# Minibinder design against a DUF2141 domain-containing protein

Target, a DUF2141 domain-containing protein from Alphaproteobacteria: MKFSRNAVFLLVLLNSTLAIAENLTVKVVGISKAVGNVHIALYNDSSHFPKREGMLEKAIVPVRNQTVTWVFRNLSEGHYAVATYHDANGDHEFNQGFLGLPLEDYGFSMDATGFLSAPDFSDAAFTISGLDRTIIIDLDP

Starting minibinder, 77 residues: QWPGGESGSPEMQEFLKEYKKADREEKIRMLKGILKAYQDGYRLFLATSKPSSRSRRIAKHFRRRIKMVEDELKRVQ

The predicted pose of the binder on its target:
């Protein structure tokens, strides 16, 4: 009789550990001036990275100093990538000019770069599994 | 539009599509062409812009593009 209550209690504990949802903290550093906003987009789908329609979640964070922090909460385990840019003029667009030259500072998770383009998802990807994670993206590396 | 995705200019998207298909010698010609274009654009930008946080940011991105093309040119040569 007493062991049946302990077995139920043990099963509840095992199930609660399997239900852990993780938080991702994104720290954006290397912000040149405390103006405008930093746009942060989270992806878990390689086929639409980093297109607008592929975003899992996004944040627009006002810049108060040279660092911005955002927390994406309750993420399932998996592979994720982050794209971010500093919208210094507040037009909510990633501006480009001559031959696709970026006019705004930007970055990707894992310090990923592409040749005259966005990196592949696999180069920017990191894993969320079992623990909260913090990543740093430097806009001025 | 997000950095570096389908958000590149149509001209850059077409360049990259053709670049992936090109053989080594054509890649070298294409890289030398775009390198000159970025170098000329950078020179013009420096000659015509006033010092500001914006102009320093744009100058930085020119230098990054030029270095990226120079490094790729070394890789394929």

The site centered on a largely hydrophobic stretch of the target, F98 to L103, together with F115 and L116. The binder's three helices lay against these residues, and helix 3 also reached the target's acidic E104, D105 and D140. From the binder's N-terminal loop, W2 sat in a pocket that included target H39, A41, M55, A83 and Y85.

All structures and effects on binding here were computed from models of the interface, and none was measured. Mutations always refer to the binder.

## 1. G8→Y/S9→E

Following G8→Y/S9→E, the target was predicted to be bound about as well as by the starting design. Both positions lay in the N-terminal loop and had only grazed the target. Y8 found no steady partner, and E9 merely brushed target G97, L99 and G100, so the larger side chains apparently added little. The starting design was kept.

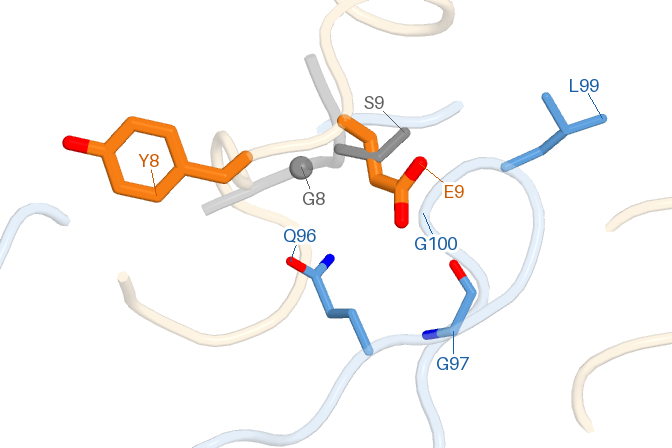
G8→Y/S9→E near target Q96, G97, L99 and G100, with old side chains in gray, new ones in orange and target residues in blue. In every panel, a dashed line is a polar contact in that particular model; the text counts only contacts that most of the models share.

## 2. G5→S/M12→L

The G5→S/M12→L mutant was expected to bind more avidly than the starting design. In helix 1, L12 covered target L99 and L116 as methionine had, while loop residue S5 only grazed the target. Binder S9 settled against target L99, and V69 reached target F115. The less flexible leucine may suit this hydrophobic patch, though the two mutations were not separated. Both were carried forward.

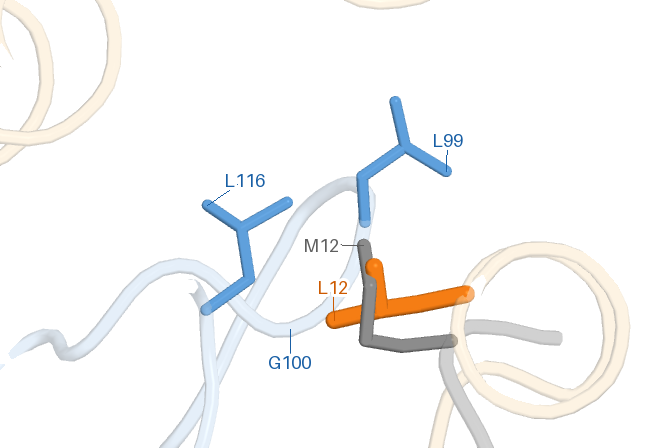
M12→L beside target L99, G100 and L116.

## 3. I58→L/F62→A

The predicted effect of I58→L/F62→A on binding was strongly unfavorable next to the best design so far. In helix 3, L58 kept target L103 and added L101. A62 still touched target L101 but no longer reached F98, and binder H61 lost L101. Removing the ring probably left a gap in the hydrophobic packing, although I58→L may have contributed. Neither was kept.

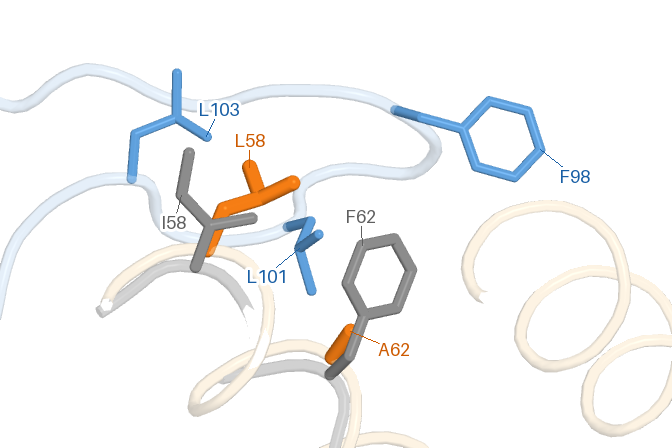
I58→L/F62→A with target F98, L101 and L103.

## 4. F62→I/R65→K

With F62→I/R65→K, predicted binding went down sharply, and the pair was dropped. F62 had rested on target F98 and L101. R65, one turn further along helix 3, had hydrogen-bonded to the target backbone at L99 and G100 while lying against L101, P102 and L116. Both replacements lack the originals' flat surfaces, but the mutant could not be placed reliably, so its contacts offered no explanation.

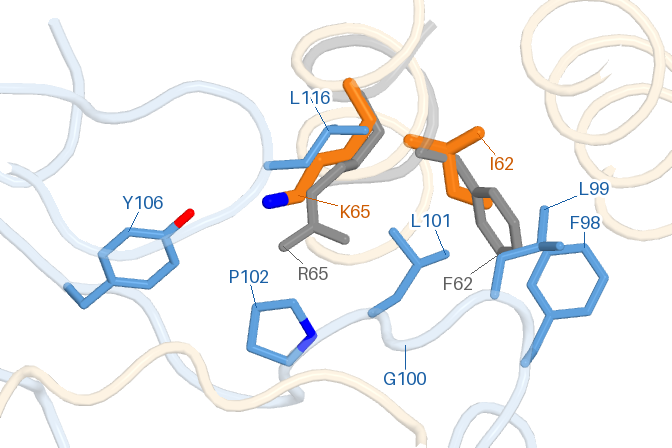
F62→I/R65→K with target F98 to P102, Y106 and L116.

## 5. L12→A/A37→D

For L12→A/A37→D, the model gave badly impaired binding. Alanine scarcely reached target L99 and L116, which leucine had covered, and binder V69 lost target F115 and L116. In helix 2, D37 brought a charge against the ring of target F98. Either the cavity or the poorly solvated carboxylate could have been costly. The pair was discarded.

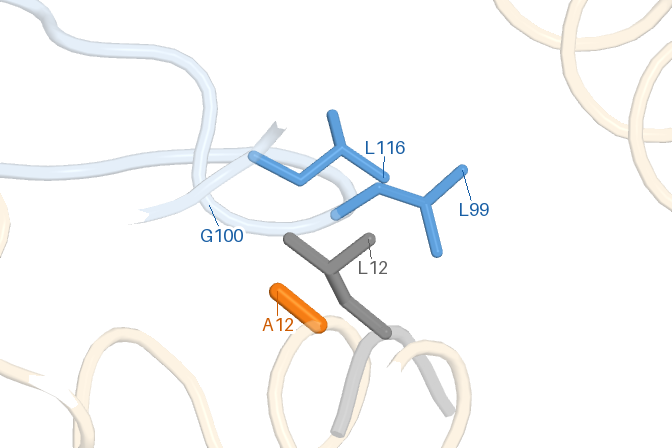
L12→A beside target L99, G100 and L116.

## 6. S9→D/L12→M

Following S9→D/L12→M, the target was predicted to be bound less well than by the best design so far, which stayed in place. D9 gained hydrogen bonds to the target backbone at L99 and G100, and M12 kept leucine's partners. Further along the loop, however, binder Q1 lost its hydrogen bond to target E93, and W2 lost target H39 and I40. New local bonds evidently did not guarantee a better interface.

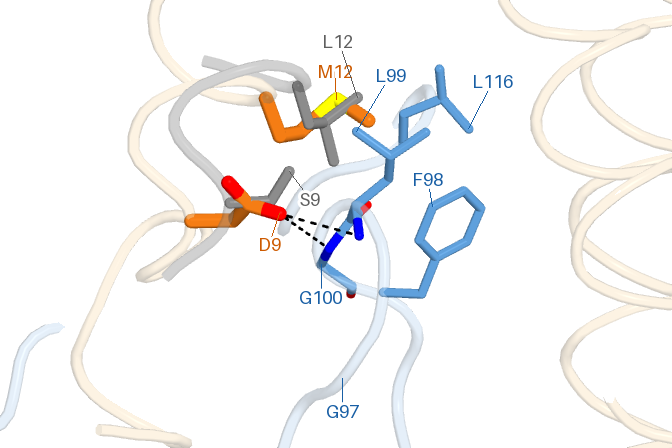
S9→D/L12→M with target G97 to G100 and L116.

## 7. S5→D/S9→R/F62→M/E72→D

The S5→D/S9→R/F62→M/E72→D mutant was expected to bind far less avidly and was set aside. It put two charged residues into the loop, removed the ring that met target F98 and L101, and shortened the helix 3 side chain lying on target F115. No dependable binding geometry emerged, leaving the cause open.

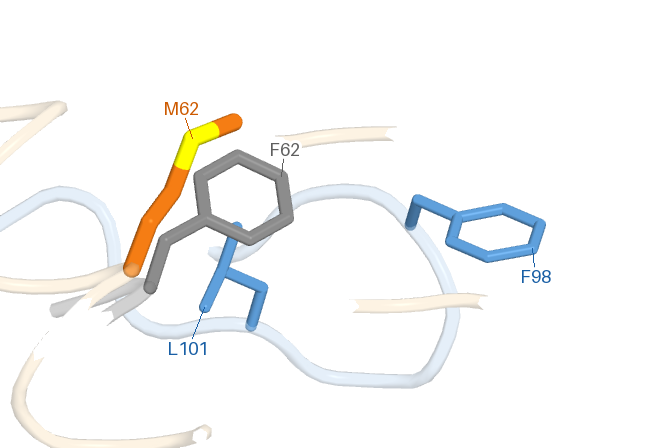
F62→M beside target F98 and L101.

## 8. R64→W/R65→F

The computed effect of R64→W/R65→F on binding was strongly unfavorable. R64 had only skimmed target L139 and P141, whereas R65 had been bonded to the target backbone at L99 and G100. Two adjacent aromatics changed both the bulk and the charge of helix 3. The model found no convincing placement, so neither could be singled out, and neither was kept.

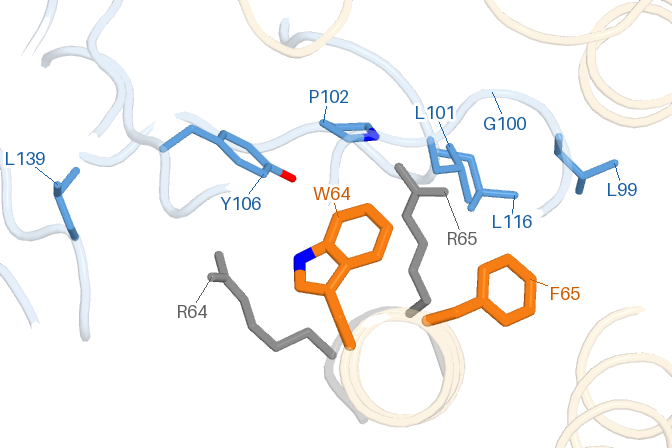
R64→W/R65→F with target L99 to P102, Y106, L116 and L139.

## 9. A37→I/Y38→H

With A37→I/Y38→H, predicted binding went down. In helix 2, I37 pressed on target F98, which alanine had hardly reached. H38 kept F98 but gave up tyrosine's packing and backbone hydrogen bond with target L99, and binder L12 lost L99 too. The weaker hold on that leucine was a plausible cause. The best design so far was unchanged.

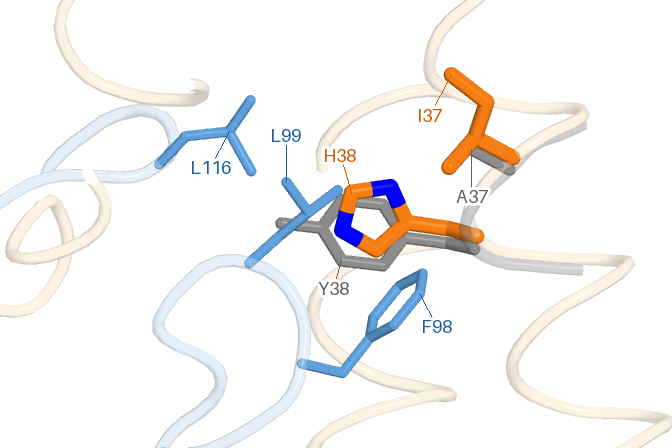
A37→I/Y38→H with target F98, L99 and L116.

## 10. Q1→F/G8→Y/G41→Y/R57→N

For Q1→F/G8→Y/G41→Y/R57→N, the model gave impaired binding. F1 entered the target pocket at H39, A41, M55, A83 and Y85, partly displacing binder W2, so it seemed to swap one aromatic for another. Y8 stayed marginal, and Y41 in helix 2 met target F98. In helix 3, N57 hydrogen-bonded to target D105 but lost arginine's bond to the L103 backbone and its positive charge near the acidic patch. The set was dropped.

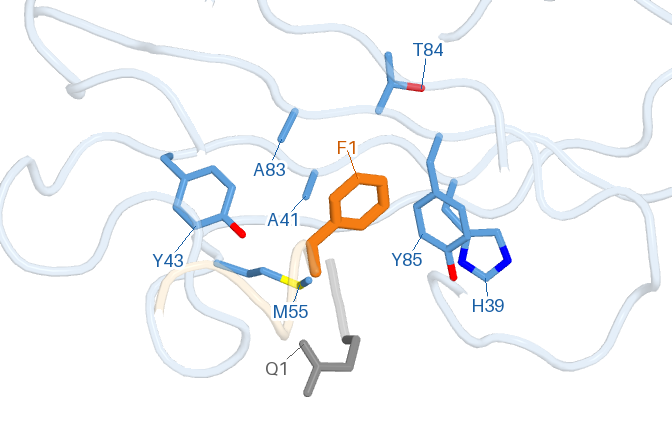
Q1→F, with the old binder laid onto the new pose, among target H39, A41, Y43, M55, A83, T84 and Y85.

## 11. W2→Y/R65→Y

Following W2→Y/R65→Y, the target was predicted to be bound about as well as by the best design so far, which was retained. Y2 left the pocket and only brushed target P50, F94, Q96 and F108. Y65 lost arginine's backbone hydrogen bonds but still covered target L101, P102 and L116. The contacts did not explain why such losses cost so little. One mutation may have offset the other.

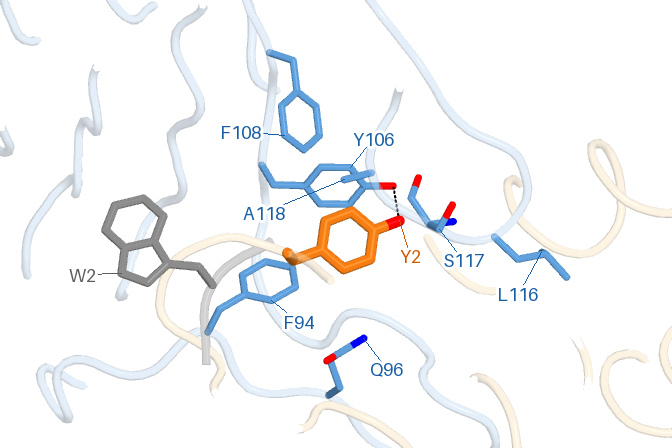
W2→Y near target F94, Q96, Y106, F108 and L116 to A118.

## 12. Q1→N/E6→T/G41→E/M68→Q

The Q1→N/E6→T/G41→E/M68→Q mutant was expected to bind more avidly than the best design so far. The N-terminal loop rearranged, with N1 bonding through its backbone to target R52 instead of E93 and F94, and T6 grazing target L116 and S117. Binder W2, G4 and S5 gained hydrogen bonds to target Y43, A118 and Q96, respectively.

E41 lay against target F98, which binder F62 no longer reached, and Q68 in helix 3 largely withdrew from target F115 and L116. Better seating of the loop may have outweighed these losses, but no single mutation could be credited. All four were carried forward.

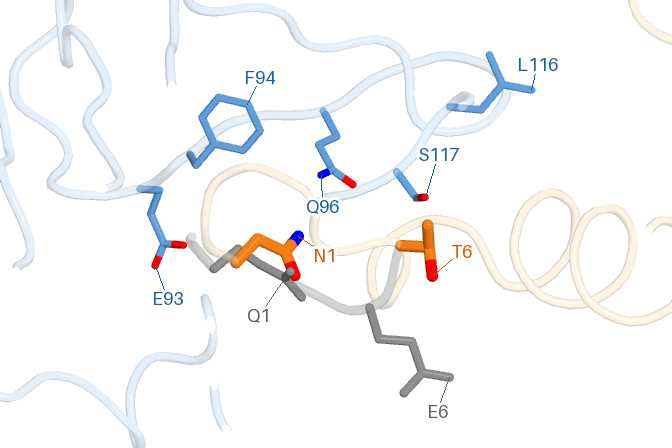
Q1→N/E6→T with target E93, F94, Q96, L116 and S117.

## 13. L16→K/Y19→N/K60→Y/F62→I

The predicted effect of L16→K/Y19→N/K60→Y/F62→I on binding was unfavorable. In helix 1, K16 traded hydrophobic contact with target F115 and L116 for hydrogen bonds to the F115 backbone and S117, while N19 let go of F115. Y60 forfeited the salt bridges to target D105 and D140, although I62 still met L101. The new polar contacts apparently did not repay these losses, and the set was not kept.

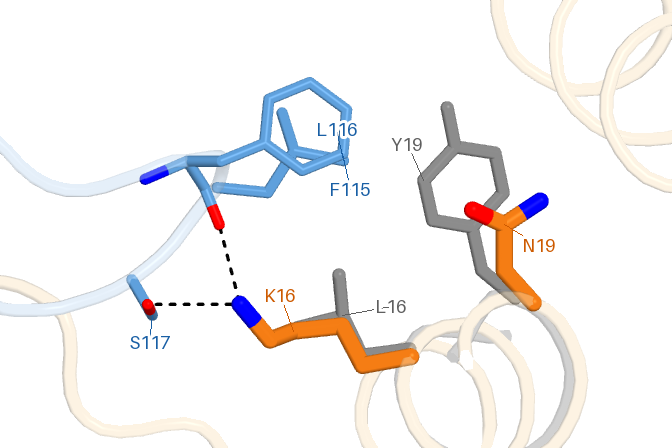
L16→K/Y19→N beside target F115, L116 and S117.

## 14. L12→F/A37→L

With L12→F/A37→L, predicted binding went down steeply. F12 added target G100 to leucine's partners, and L37 reached target L99 as well as F98. Meanwhile binder S9 lost target L99, and L16 lost F115. Two enlarged side chains around L99 may have crowded the interface, though the contacts showed this only indirectly. Both were discarded.

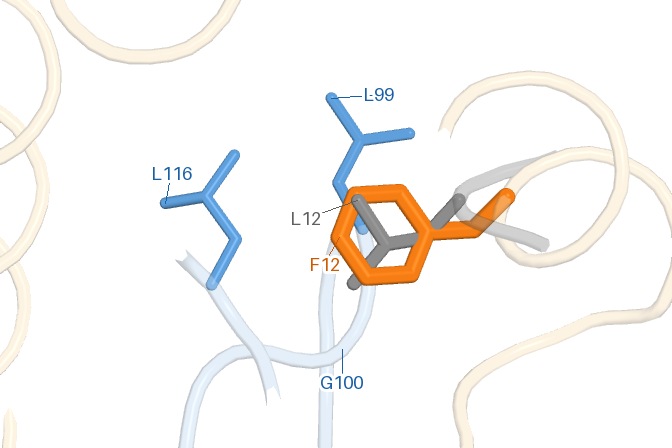
L12→F beside target L99, G100 and L116.

## 15. G4→A/E72→F

For G4→A/E72→F, the model gave impaired binding. A4 kept the loop's backbone bond to target A118 and added packing on F108, S117 and A118, while F72 lay on target F115 as glutamate had. However, binder P3 lost target F108, and R65 lost target P102 and its bond to L99. The extra bulk may have nudged neighbors out of position. Neither mutation was kept.

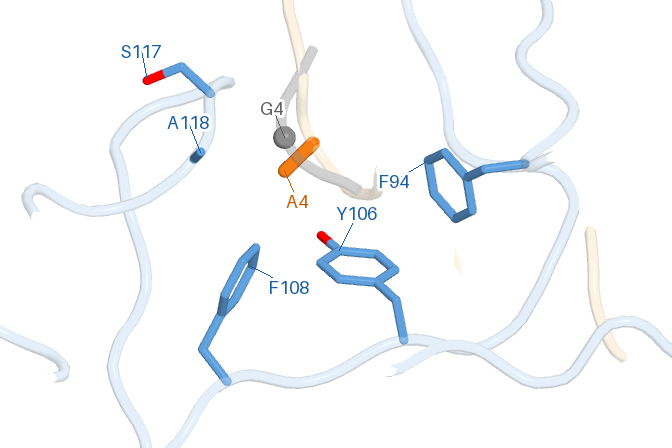
G4→A with target F94, Y106, F108, S117 and A118.

## 16. L31→I/I34→D/R57→V/E72→M

Following L31→I/I34→D/R57→V/E72→M, the target was predicted to be bound less well, and the set was dropped. In helix 2, I31 lost target F115, and the charged D34 barely reached target L99. V57 stayed against target E104 and D105 but offered neither a positive charge nor a hydrogen bond to L103. M72 added target L116, apparently too little to compensate.

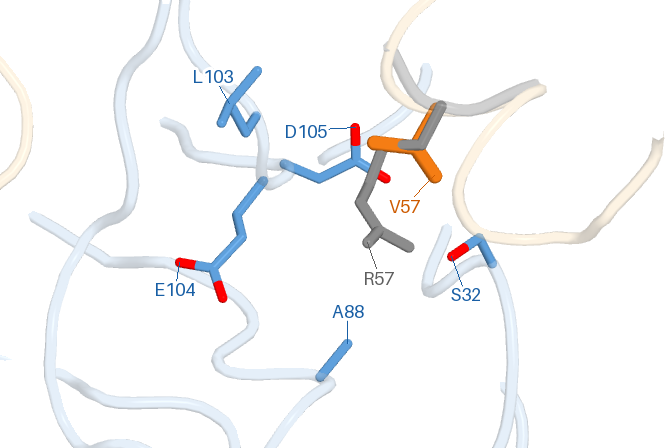
R57→V with target S32, A88, L103, E104 and D105.

## 17. T6→E/S9→D/L12→M/R65→H

The T6→E/S9→D/L12→M/R65→H mutant was expected to bind about as avidly as the best design so far, and did not replace it. E6 formed a salt bridge with target R52, D9 lay on target L99 and G100, and M12 kept leucine's partners. H65 lost the backbone hydrogen bonds but still covered target L101, P102 and L116, while binder W2 lost part of its pocket. Gains and losses may have balanced. As in round 11, a polar ring at position 65 was tolerated alongside other changes.

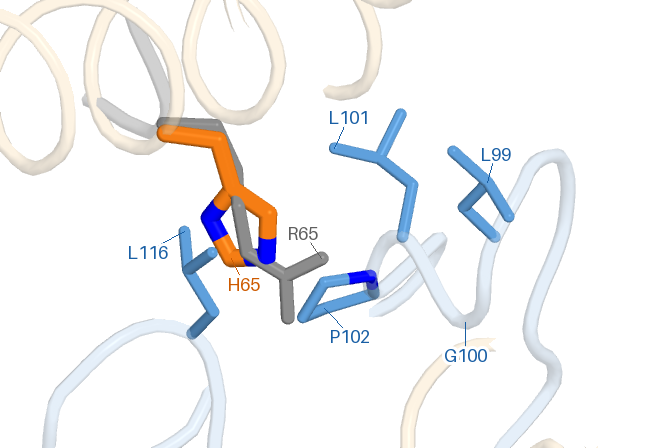
R65→H with target L99 to P102 and L116.

## 18. L16→G/A37→L/Y38→F/F62→T

The computed effect of L16→G/A37→L/Y38→F/F62→T on binding was strongly unfavorable. G16 left target F115 and L116, and T62 left target L101. L37 stayed on target F98, and F38 spread onto L101 and L116 but lacked the hydroxyl to bond with the L99 backbone. Stripping two hydrophobic side chains probably hurt, and glycine may also have weakened helix 1. The set was discarded.

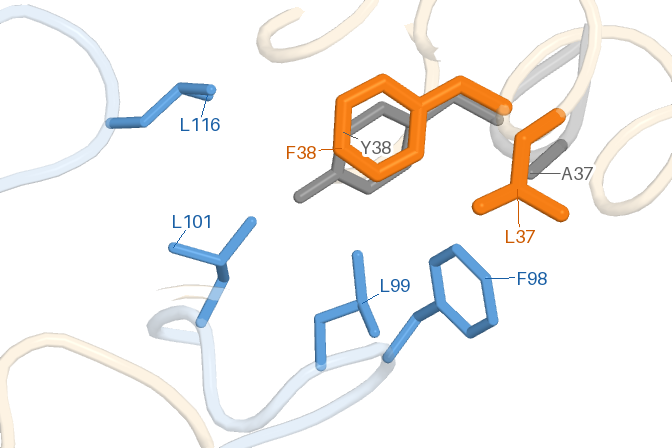
A37→L/Y38→F with target F98, L99, L101 and L116.

## 19. L16→F/A37→K/I58→A/R65→D

With L16→F/A37→K/I58→A/R65→D, predicted binding went down sharply. F16 and K37 kept their predecessors' partners, but A58 no longer reached target L103. D65 retained only target L116, losing the backbone bonds and the contact with L101 and P102. A short carboxylate seemed ill suited to covering that surface, though the four effects could not be separated. None was kept.

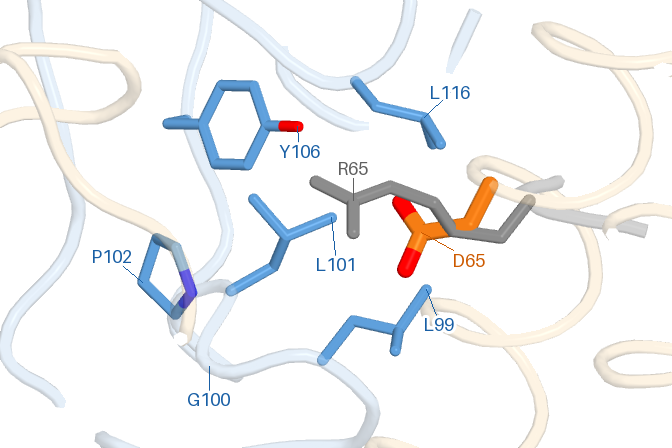
R65→D with target L99 to P102, Y106 and L116.

## The best design

The best design overall came from round 12 and carried Q1→N/G5→S/E6→T/M12→L/G41→E/M68→Q. It was predicted to bind far better than the starting design, with a confidently modelled interface.

Final sequence: NWPGSTSGSPELQEFLKEYKKADREEKIRMLKGILKAYQDEYRLFLATSKPSSRSRRIAKHFRRRIKQVEDELKRVQ

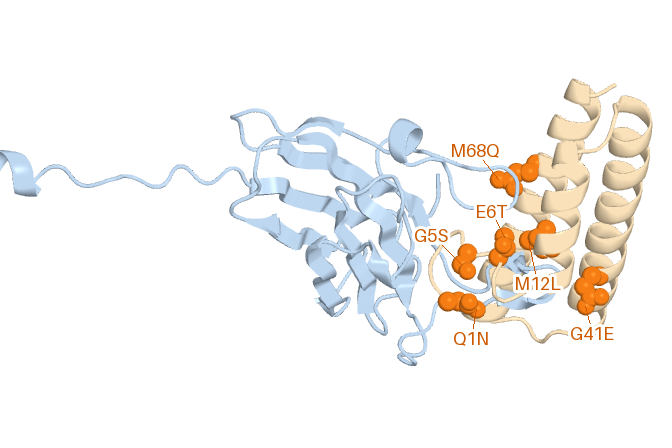
The whole final complex, with the target in pale blue, the binder in pale orange and side chains that differ from the start as orange spheres.

## What the target wants from a binder

Every round changed several residues, so preferences at single positions remained inferences. The predictions favored close hydrophobic cover of the target's F98 to L103, F115 and L116. On the binder, that meant L12 and I34 at target L99, L16, Y19 and L31 around F115, I58 on L103, F62 on L101 and V69 on L116. Position 12 suited leucine, with methionine sometimes tolerated, whereas designs with alanine or phenylalanine fared far worse. Every design that replaced F62 or enlarged A37 lost ground.

The predictions also favored Y38, whose ring covered target F98 and L99 while its hydroxyl bonded to the backbone. Position 65 did well with a flat, polar side chain covering target L101, P102 and L116. Arginine added backbone bonds, but tyrosine and histidine were tolerated without them. Binder R57, K60 and H61 supplied positive charge and hydrogen bonds to the target's acidic edge at E104, D105 and D140, although H61 was never varied.

The N-terminal loop was more adaptable. The best design held W2 in the target pocket and bonded to the target through the backbone of N1, G4 and S5, yet one variant left the pocket without a clear penalty. The predictions argued against hollowing out the helical contacts, putting charges on the hydrophobic patch in place of its existing cover, and adding bulk simply to gain contacts.